How does a small protein hold on to a surface that is greasy in one place, acidic in the next, and edged with backbone groups looking for hydrogen bonds? That was the problem posed by our target, a metallopeptidase family protein. Every structure and every change in binding here was computed, not measured.

The target sequence: MVTIEEMGRMLDEIADSFPEEMFRELSGGIVLVPELKLNPMSVNSDLYILGEYHRGFNSGKYILIYYGSFMKVYGYMEESELKERLEHTLKHEFIHHLEALAGERGLEKEDAKNLFDYIMLRDWKSRK

The starting minibinder, 89 residues long: MSARRRQFALIWRLVRLAREHFPGASGVAVMDVVAYIFNNMSVEEVEEALREGGDDGLLELLRRAFEEYEANPENQNKEPADSDSSVLR

Predicted structure:
């Protein structure tokens, strides 16, 4: 069973794979917390929040990842599969980060998604 | 180790200290305060505070940031995250 410390190392490895531009204004970083969090829209206590994007005090921005939720939903998986799920969740939170940055600059939400895809493709090509 | 990795390590340490020494603060308040610190200080400046005062140096940063946080009514009851990723189990 993957421990919270092991998942923290997975997050570090995944974060290293993202272009530095993705971290612009993400002053609170990506924080792995031990809690399990249910989505308040859950009718049967079966909808788990895996990650959240926050804009806080003085425009501080950060991503939370819920270890407890991940282990509840994906704890049976092998480490490599769990890491793939973690990367997928983190990509979604980064899209929300770019949406927030675009919104602060008067840009459309669709533009933020397109920018995310462009940055990821450009970075992938530059690694070759 | 990159500045970003060093920042993330410091963030984890600050969050742990905040939870231990400011137990009345919500998880959101703790994260807001930590993000505020790095909006106003470089990684190197926070590292210097740790080097000079150890955990007490970091606690002083937290104490000052919590004072600013509590002085600003916009920080109260930030209920839902701006967005989330949810999965059915």
């Amino acid at each position: 069973m993957v421990t919270i410390e092991e998942m923290g190392r997975m997050l570090d490895e995944i974060a290293d794979s993202f272009p530095e531009e993705m971290f612009r204004e993400l002053s609170g970083g990506i924080v792995l917390v031990p809690e399990l969090k249910l989505n308040p829209m859950s009718v049967n206590s079966d909808l788990y929040i895996l990650g959240e994007y926050h804009r806080g005090f003085n425009s501080g921005k950060y991503i939370l990842i819920y270890y407890g939720s991940f282990m509840k939903v994906y704890g049976y998986m092998e480490e490599s599969e769990l890491k793939e799920r973690l990367e997928h969740t983190l990509k979604h939170e980064f899209i929300h980060h770019l949406e927030a940055l675009a919104g602060e600059r008067g840009l459309e939400k669709e533009d933020a998604k397109n920018l995310f895809d462009y940055i990821m493709l450009r970075d992938w090509k530059s690694r070759k | 180790m990159s500045a970003r990795r060093r920042q993330f390590a410091l963030i984890w340490r600050l969050v742990r200290l905040a939870r231990e020494h400011f137990p009345g603060a919500s998880g959101v308040a703790v994260m807001d305060v930590v993000a505020y610190i790095f909006n106003n200080m470089s990684v190197e400046e926070v590292e210097e505070a740790l080097r000079e005062g150890g955990d007490d140096g970091l606690l002083e940063l937290l104490r000052r940031a919590f004072e600013e946080y509590e002085a600003n009514p916009e920080n109260q009851n930030k209920e839902p995250a701006d967005s989330d990723s949810s999965v059915l189990r």

The binder laid its first two helices against the target and ran its tail alongside a target strand. Each trial swapped residues in the working design, meaning the best binder up to that point.

## Trial 1: Phe38 and Ser83

We began with asparagine in place of both Phe38 and Ser83. Phe38, on the second helix, rested against the target's Ser27. Ser83, in the tail, paired its backbone with target Tyr53 and touched His96.

The variant scored below the starting design. Its placement on the target was too uncertain to reveal new contacts or implicate either swap.

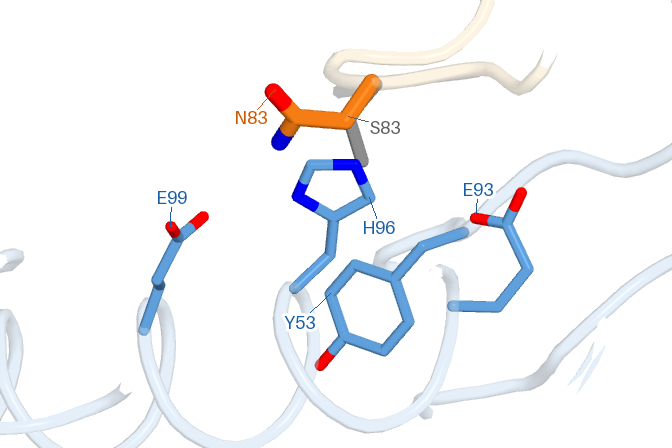
Asparagine in place of Ser83 near target Tyr53 and His96, with the old side chain gray, the new one orange and target residues blue. In every panel, a dashed line is a polar contact in that particular model; a bond that most other predictions lack is treated as absent in the text.

## Trial 2: Arg4 and Leu88

Next came asparagine in place of Arg4 and arginine in place of Leu88. On the first helix, Arg4 formed salt bridges with the target's Asp16 and Glu20, while the tail's Leu88 lay against target Asp46 and Leu47.

The result was a predicted loss, with no dependable model of the complex. Giving up either the charge pairing or the nonpolar contact might have been responsible.

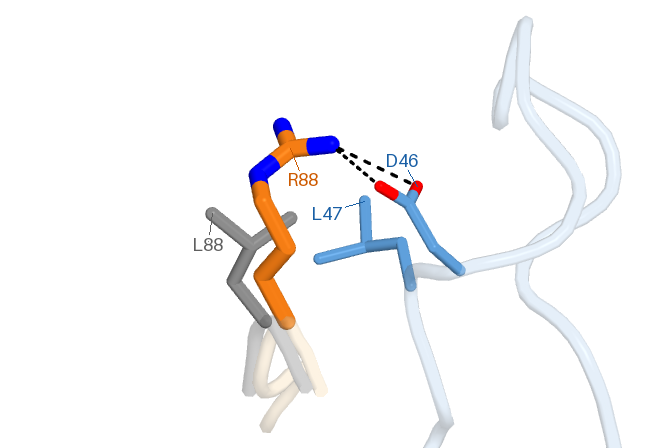
Arginine in place of Leu88, beside target Asp46 and Leu47.

## Trial 3: Ala35

Glutamine went in place of Ala35, a second-helix residue that nestled against the target's Gly60 and Tyr62 and hydrogen-bonded through its backbone to Ser27.

This scored below the working design. No reliable arrangement emerged, but the longer side chain plausibly lacked room.

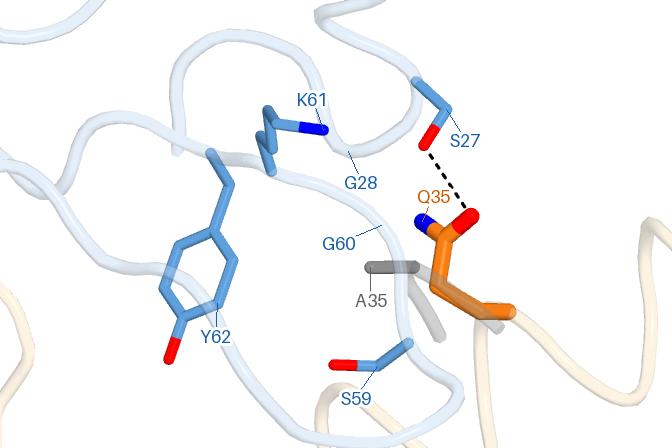
Glutamine in place of Ala35, among target Ser27, Gly60 and Tyr62.

## Trial 4: Asp82 and Ser83

This trial put leucine in place of Asp82 and phenylalanine in place of Ser83. Both originals made backbone hydrogen bonds with the target's Tyr53; the aspartate also formed a salt bridge with its Arg55, and the serine touched its His96.

A predicted loss followed. The binder's position was unresolved, so it remained a guess that two greasy side chains suited this polar loop poorly.

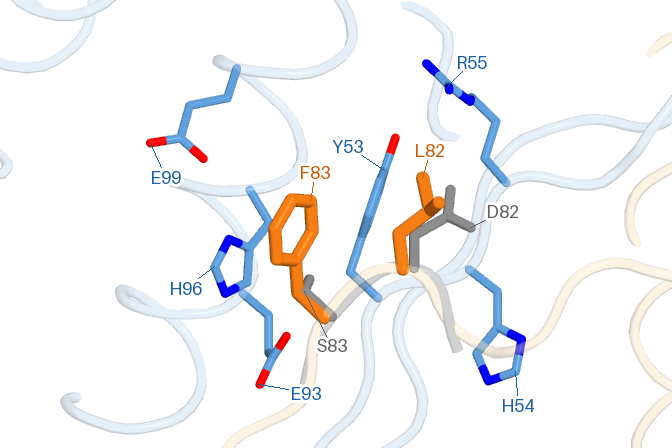
Leucine in place of Asp82 and phenylalanine in place of Ser83, near target Tyr53, Arg55 and His96.

## Trial 5: Met31

What about tryptophan in place of Met31? The methionine reached from the second helix into the target's hydrophobic patch of Val31, Tyr62 and Leu64.

The swap scored below the working design and left the docking uncertain. Perhaps a rigid double ring could not fit where a flexible chain had.

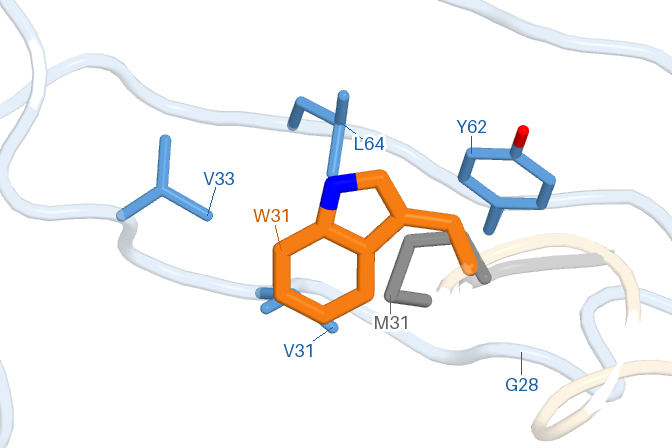
Tryptophan in place of Met31, overlaid on the earlier design's pose near target Val31, Tyr62 and Leu64.

## Trial 6: Gln7 and Asp82

Here we had valine in place of Gln7 and tyrosine in place of Asp82. Gln7, on the first helix, hydrogen-bonded to the backbone of target Ser27, and Asp82 engaged target Tyr53 and Arg55.

The pair brought a predicted loss. Neither new side chain could replicate its predecessor's polar interaction, a possible cause that the uncertain structure could not confirm.

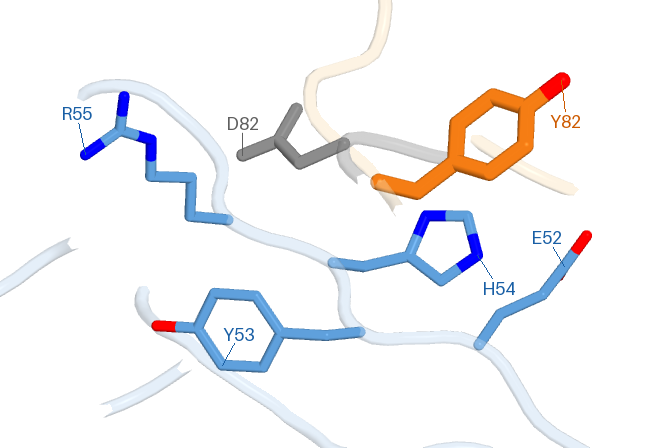
Tyrosine in place of Asp82, near target Tyr53 and Arg55.

## Trial 7: Ser85

Threonine went in place of Ser85, which paired its backbone with the target's Leu50 and Gly51 and hydrogen-bonded to Glu93.

This scored above the starting sequence and became the working design. Threonine kept the strand pairing and a bond to target Glu93, while adding contact with target Thr89 and His92. In this setting, its extra methyl group or its preference for strands may have helped.

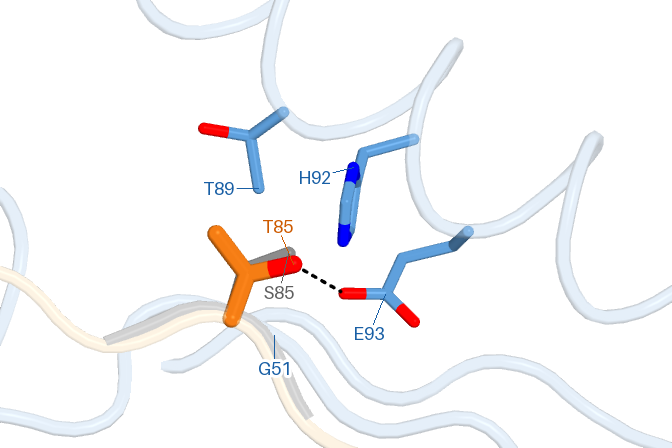
Threonine in place of Ser85, with target Gly51, Thr89, His92 and Glu93.

## Trial 8: Gly27 and Asp82

Then came leucine in place of Gly27 and serine in place of Asp82. The glycine, on the second helix, had no lasting partner; the aspartate held the target's Tyr53 and Arg55.

The predicted gain was large, and both swaps were carried forward. Leu27 settled against target Val33 and Leu64, whereas Ser82 only grazed target Tyr53 and His54. The binder's Trp12 also gained a bond to the backbone of target Ile30, and its Val15 met target Val31. Covering more hydrophobic surface was a likely explanation, although neither swap was tested alone.

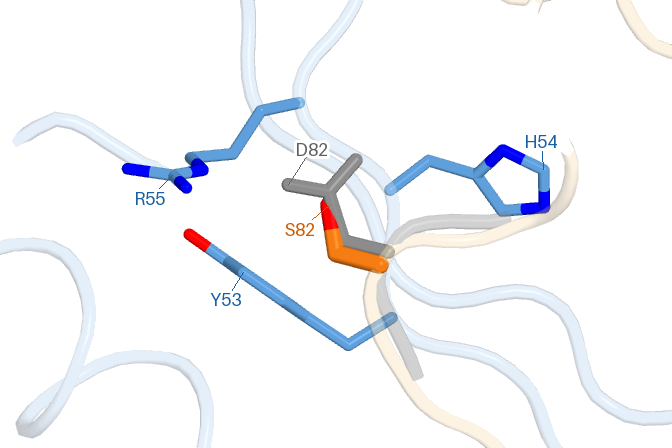
Serine in place of Asp82, near target Tyr53, His54 and Arg55.

## Trial 9: Gln7 and Val87

This variant carried tryptophan in place of Gln7 and leucine in place of Val87. Gln7 bonded to target Ser27. Val87, in the tail strand, paired with the backbone of target Tyr48 and touched Leu50 and Val73.

It scored below the working design. Trp7 spread across target Phe23, Leu26, Ser27 and Gly29 without the hydrogen bond, and Leu87 shifted to target Asp46 and Leu47. Binder Arg4 also lost its bridge to target Asp16. The added packing apparently failed to repay the broken polar interactions.

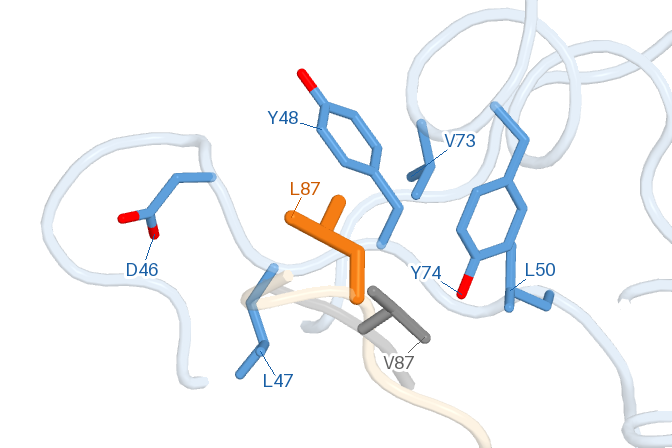
Leucine in place of Val87, near target Asp46, Leu47 and Tyr48.

## Trial 10: Met31 and Asp84

Histidine went in place of Met31, on the target's Val31, Tyr62 and Leu64, and valine in place of Asp84, a tail residue touching target Ile49.

The prediction was essentially unchanged, and neither swap was kept. His31 retained methionine's partners and Val84 added target Glu52, but the binder's Trp12 and Val15 lost contacts. These effects may have cancelled.

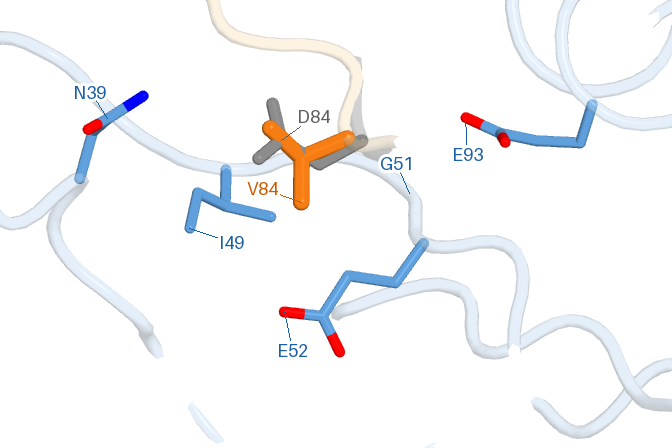
Valine in place of Asp84, beside target Ile49 and Glu52.

## Trial 11: Arg5 and Gln7

The first helix received asparagine in place of Arg5 and histidine in place of Gln7. The originals made, respectively, a salt bridge with target Asp16 and a hydrogen bond to target Ser27.

Together they gave a predicted loss. His7 preserved the hydrogen bond, while Asn5 scarcely reached the aspartate. That suggested the missing charge mattered, without isolating it.

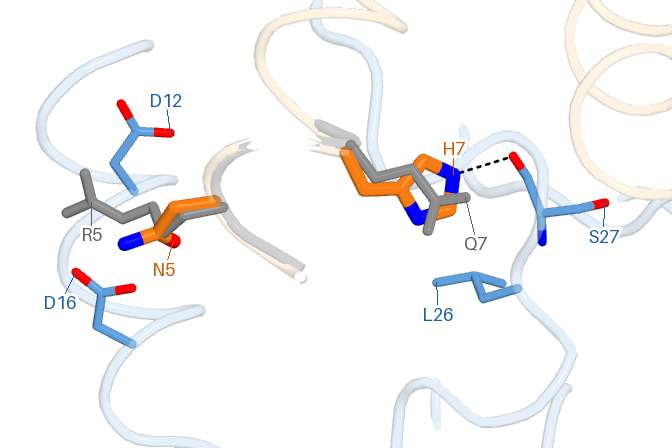
Asparagine in place of Arg5 and histidine in place of Gln7, near target Asp16 and Ser27.

## Trial 12: Arg19

Farther along that helix, leucine went in place of Arg19, the salt-bridge partner of the target's Glu35.

The variant scored far below the working design. Leu19 found no stable contact, and hydrogen bonds from binder Trp12 to target Ile30 and from the backbone of binder Thr85 to target Glu93 disappeared. The charge pair probably helped position the wider interface.

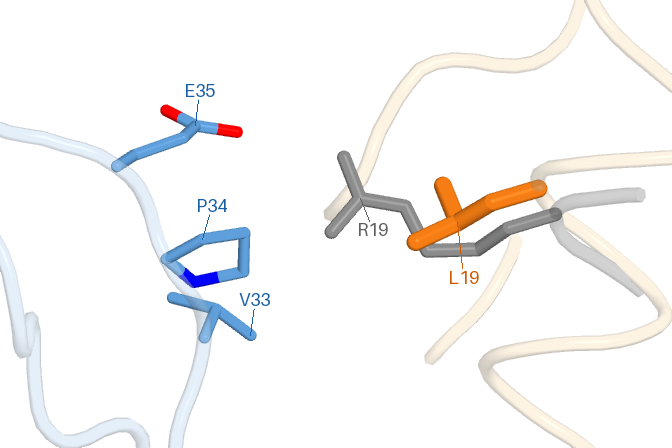
Leucine in place of Arg19, near target Val33, Pro34 and Glu35.

## Trial 13: Trp12 and Asn75

Next was lysine in place of Trp12, with leucine in place of Asn75. The first-helix tryptophan touched target Gly8 and Leu32 and bonded to the backbone of Ile30. Asn75, on the fifth helix, leaned on target Phe57.

This was a predicted gain, and both swaps joined the working design. Lys12 formed a salt bridge with target Asp12, while Leu75 offered the phenylalanine a nonpolar neighbour. Either improvement in chemical match could have contributed.

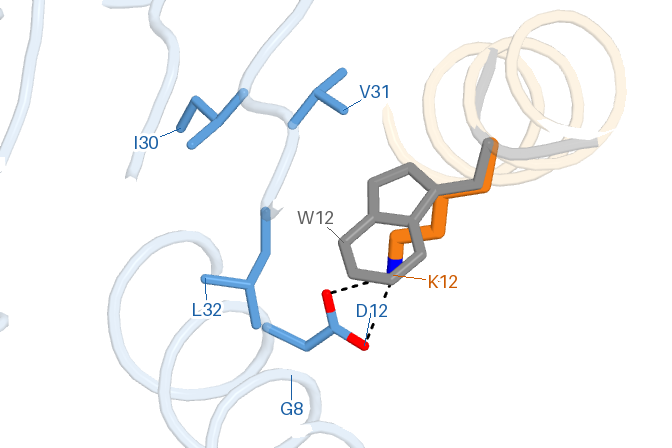
Lysine in place of Trp12, near target Asp12, Ile30 and Leu32.

## Trial 14: Val28 and Ala81

Leucine went in place of both Val28 and Ala81. From the second helix, Val28 brushed target His54 and Tyr62; from the tail loop, Ala81 skimmed target Tyr53, His54 and Arg55.

The variant scored about level and was set aside. Leu28 reached target His54, and Leu81 paired with the backbone of target Tyr53. However, binder Thr85 lost its pairing with target Leu50, and neighbouring contacts slipped, suggesting an even trade.

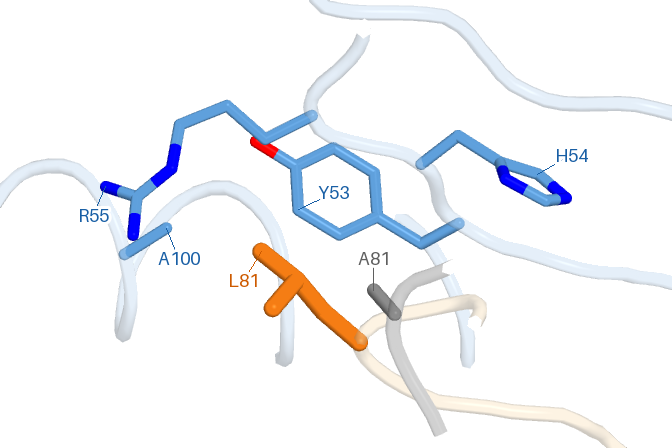
Leucine in place of Ala81, beside target Tyr53, His54 and Arg55.

## Trial 15: Arg19 and Leu75

This trial combined histidine in place of Arg19, which bridged to target Glu35, with methionine in place of Leu75, which touched target Phe57.

It scored below the working design. Met75 kept its contact and added target Asn58, but His19 held nothing consistently. As with leucine at position 19, the missing salt bridge was the likely cost, since histidine is shorter than arginine and mostly uncharged.

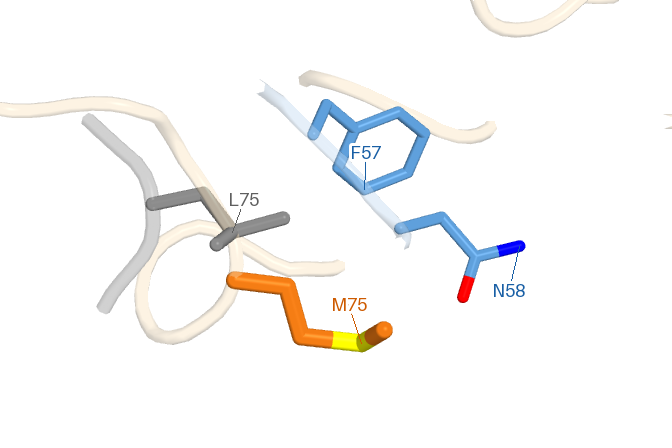
Methionine in place of Leu75, beside target Phe57 and Asn58.

## Trial 16: Leu75 and Val87

Glutamine went in place of Leu75, beside target Phe57, and leucine in place of Val87, which engaged target Tyr48, Leu50 and Val73.

Predicted binding hardly moved, so the working design stayed. Gln75 still touched the phenylalanine. Leu87 again shifted to target Asp46 and Leu47, while binder Ala81 paired with target Tyr53. The tail seemed able to slide into a comparable alignment.

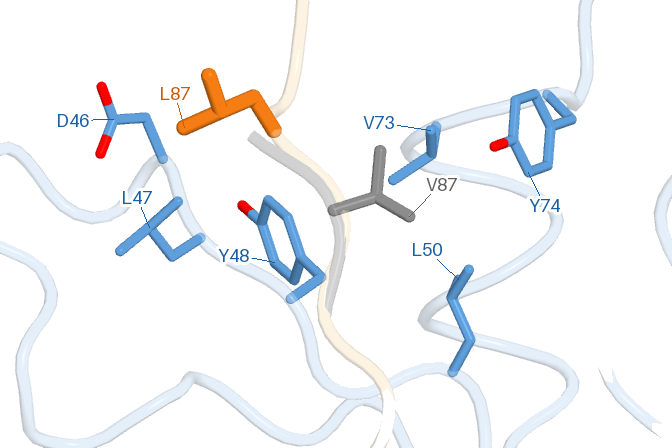
Leucine in place of Val87, with target Leu47, Tyr48, Leu50 and Val73.

## Trial 17: Ala35

Then came leucine in place of Ala35, which sat against target Gly60 with its backbone bonded to target Ser27.

The predicted loss was large. Leu35 touched more of the target, including Gly56, Phe57 and Tyr62, but the binder's Arg4, Phe8 and Val15 lost their respective contacts with target Asp16, Ile30 and Val31. Taken with the glutamine result, this suggested that bulk here levered the first helix out of position.

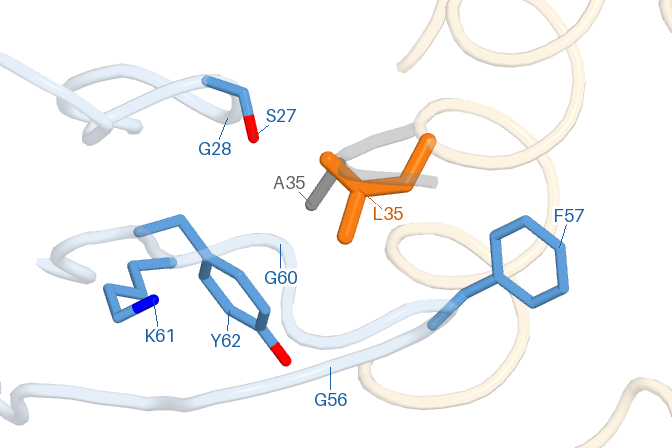
Leucine in place of Ala35, among target Ser27, Phe57, Gly60 and Tyr62.

## Trial 18: Thr85

Serine returned in place of Thr85, which paired with target Leu50 and Gly51, touched Thr89 and bonded to Glu93.

The two versions scored about the same, and threonine stayed. Ser85 moved to the target's Asn39 and Leu47, while binder Ala81 and Ser82 paired with target Tyr53. Threonine's earlier advantage thus appeared to depend on context, perhaps because the tail could now compensate by shifting.

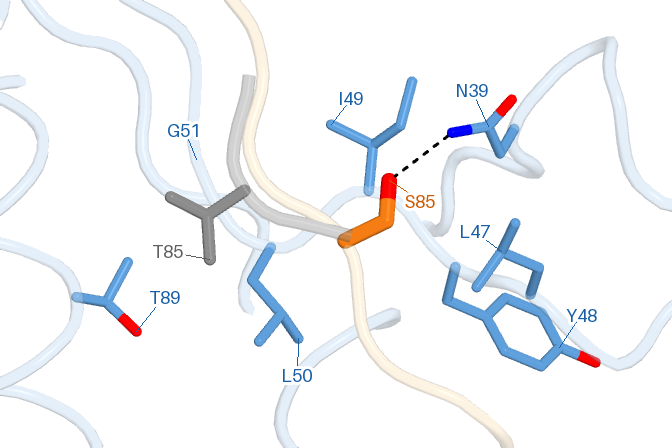
Serine in place of Thr85, near target Asn39, Leu47, Leu50 and Thr89.

## What the target asked of a binder

The best design came from trial 13 and scored far above the start. It carried lysine in place of Trp12, leucine in place of Gly27 and of Asn75, serine in place of Asp82, and threonine in place of Ser85.

Its sequence: MSARRRQFALIKRLVRLAREHFPGASLVAVMDVVAYIFNNMSVEEVEEALREGGDDGLLELLRRAFEEYEANPELQNKEPASSDTSVLR

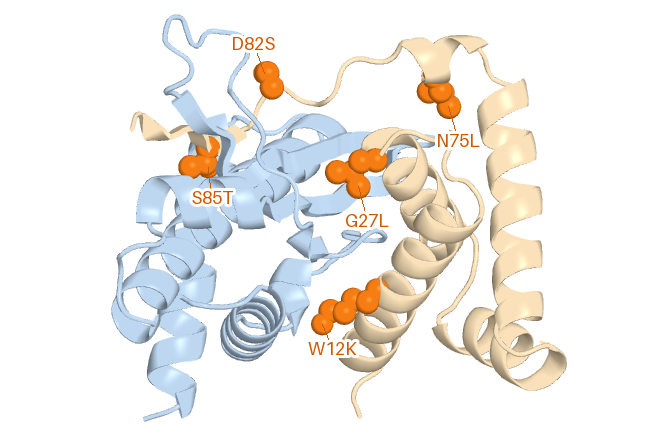
The whole final complex, with the target pale blue, the binder pale orange and side chains that differ from the start as orange spheres.

On the binder's first helix, the predictions favored positive charges facing the target's acids. Arg19 opposite target Glu35 had the clearest support; evidence for Arg4, Arg5 and Lys12 came only from paired swaps.

On the second helix, they favored medium-sized side chains, Leu27 and Met31, over the target's Val31, Val33, Tyr62 and Leu64, and a small alanine at position 35. Binder position 75 seemed more forgiving, with polar and nonpolar residues alike reaching target Phe57. In the tail, the predictions favored backbone pairing along the target from Asp46 to Tyr53, with a small hydroxyl-bearing residue at binder position 85.

The things to avoid, by these predictions, were removing the charge at binder position 19, enlarging position 35 and putting tryptophan at position 31. Extra contact at one spot was no guarantee of a predicted gain when established contacts elsewhere gave way.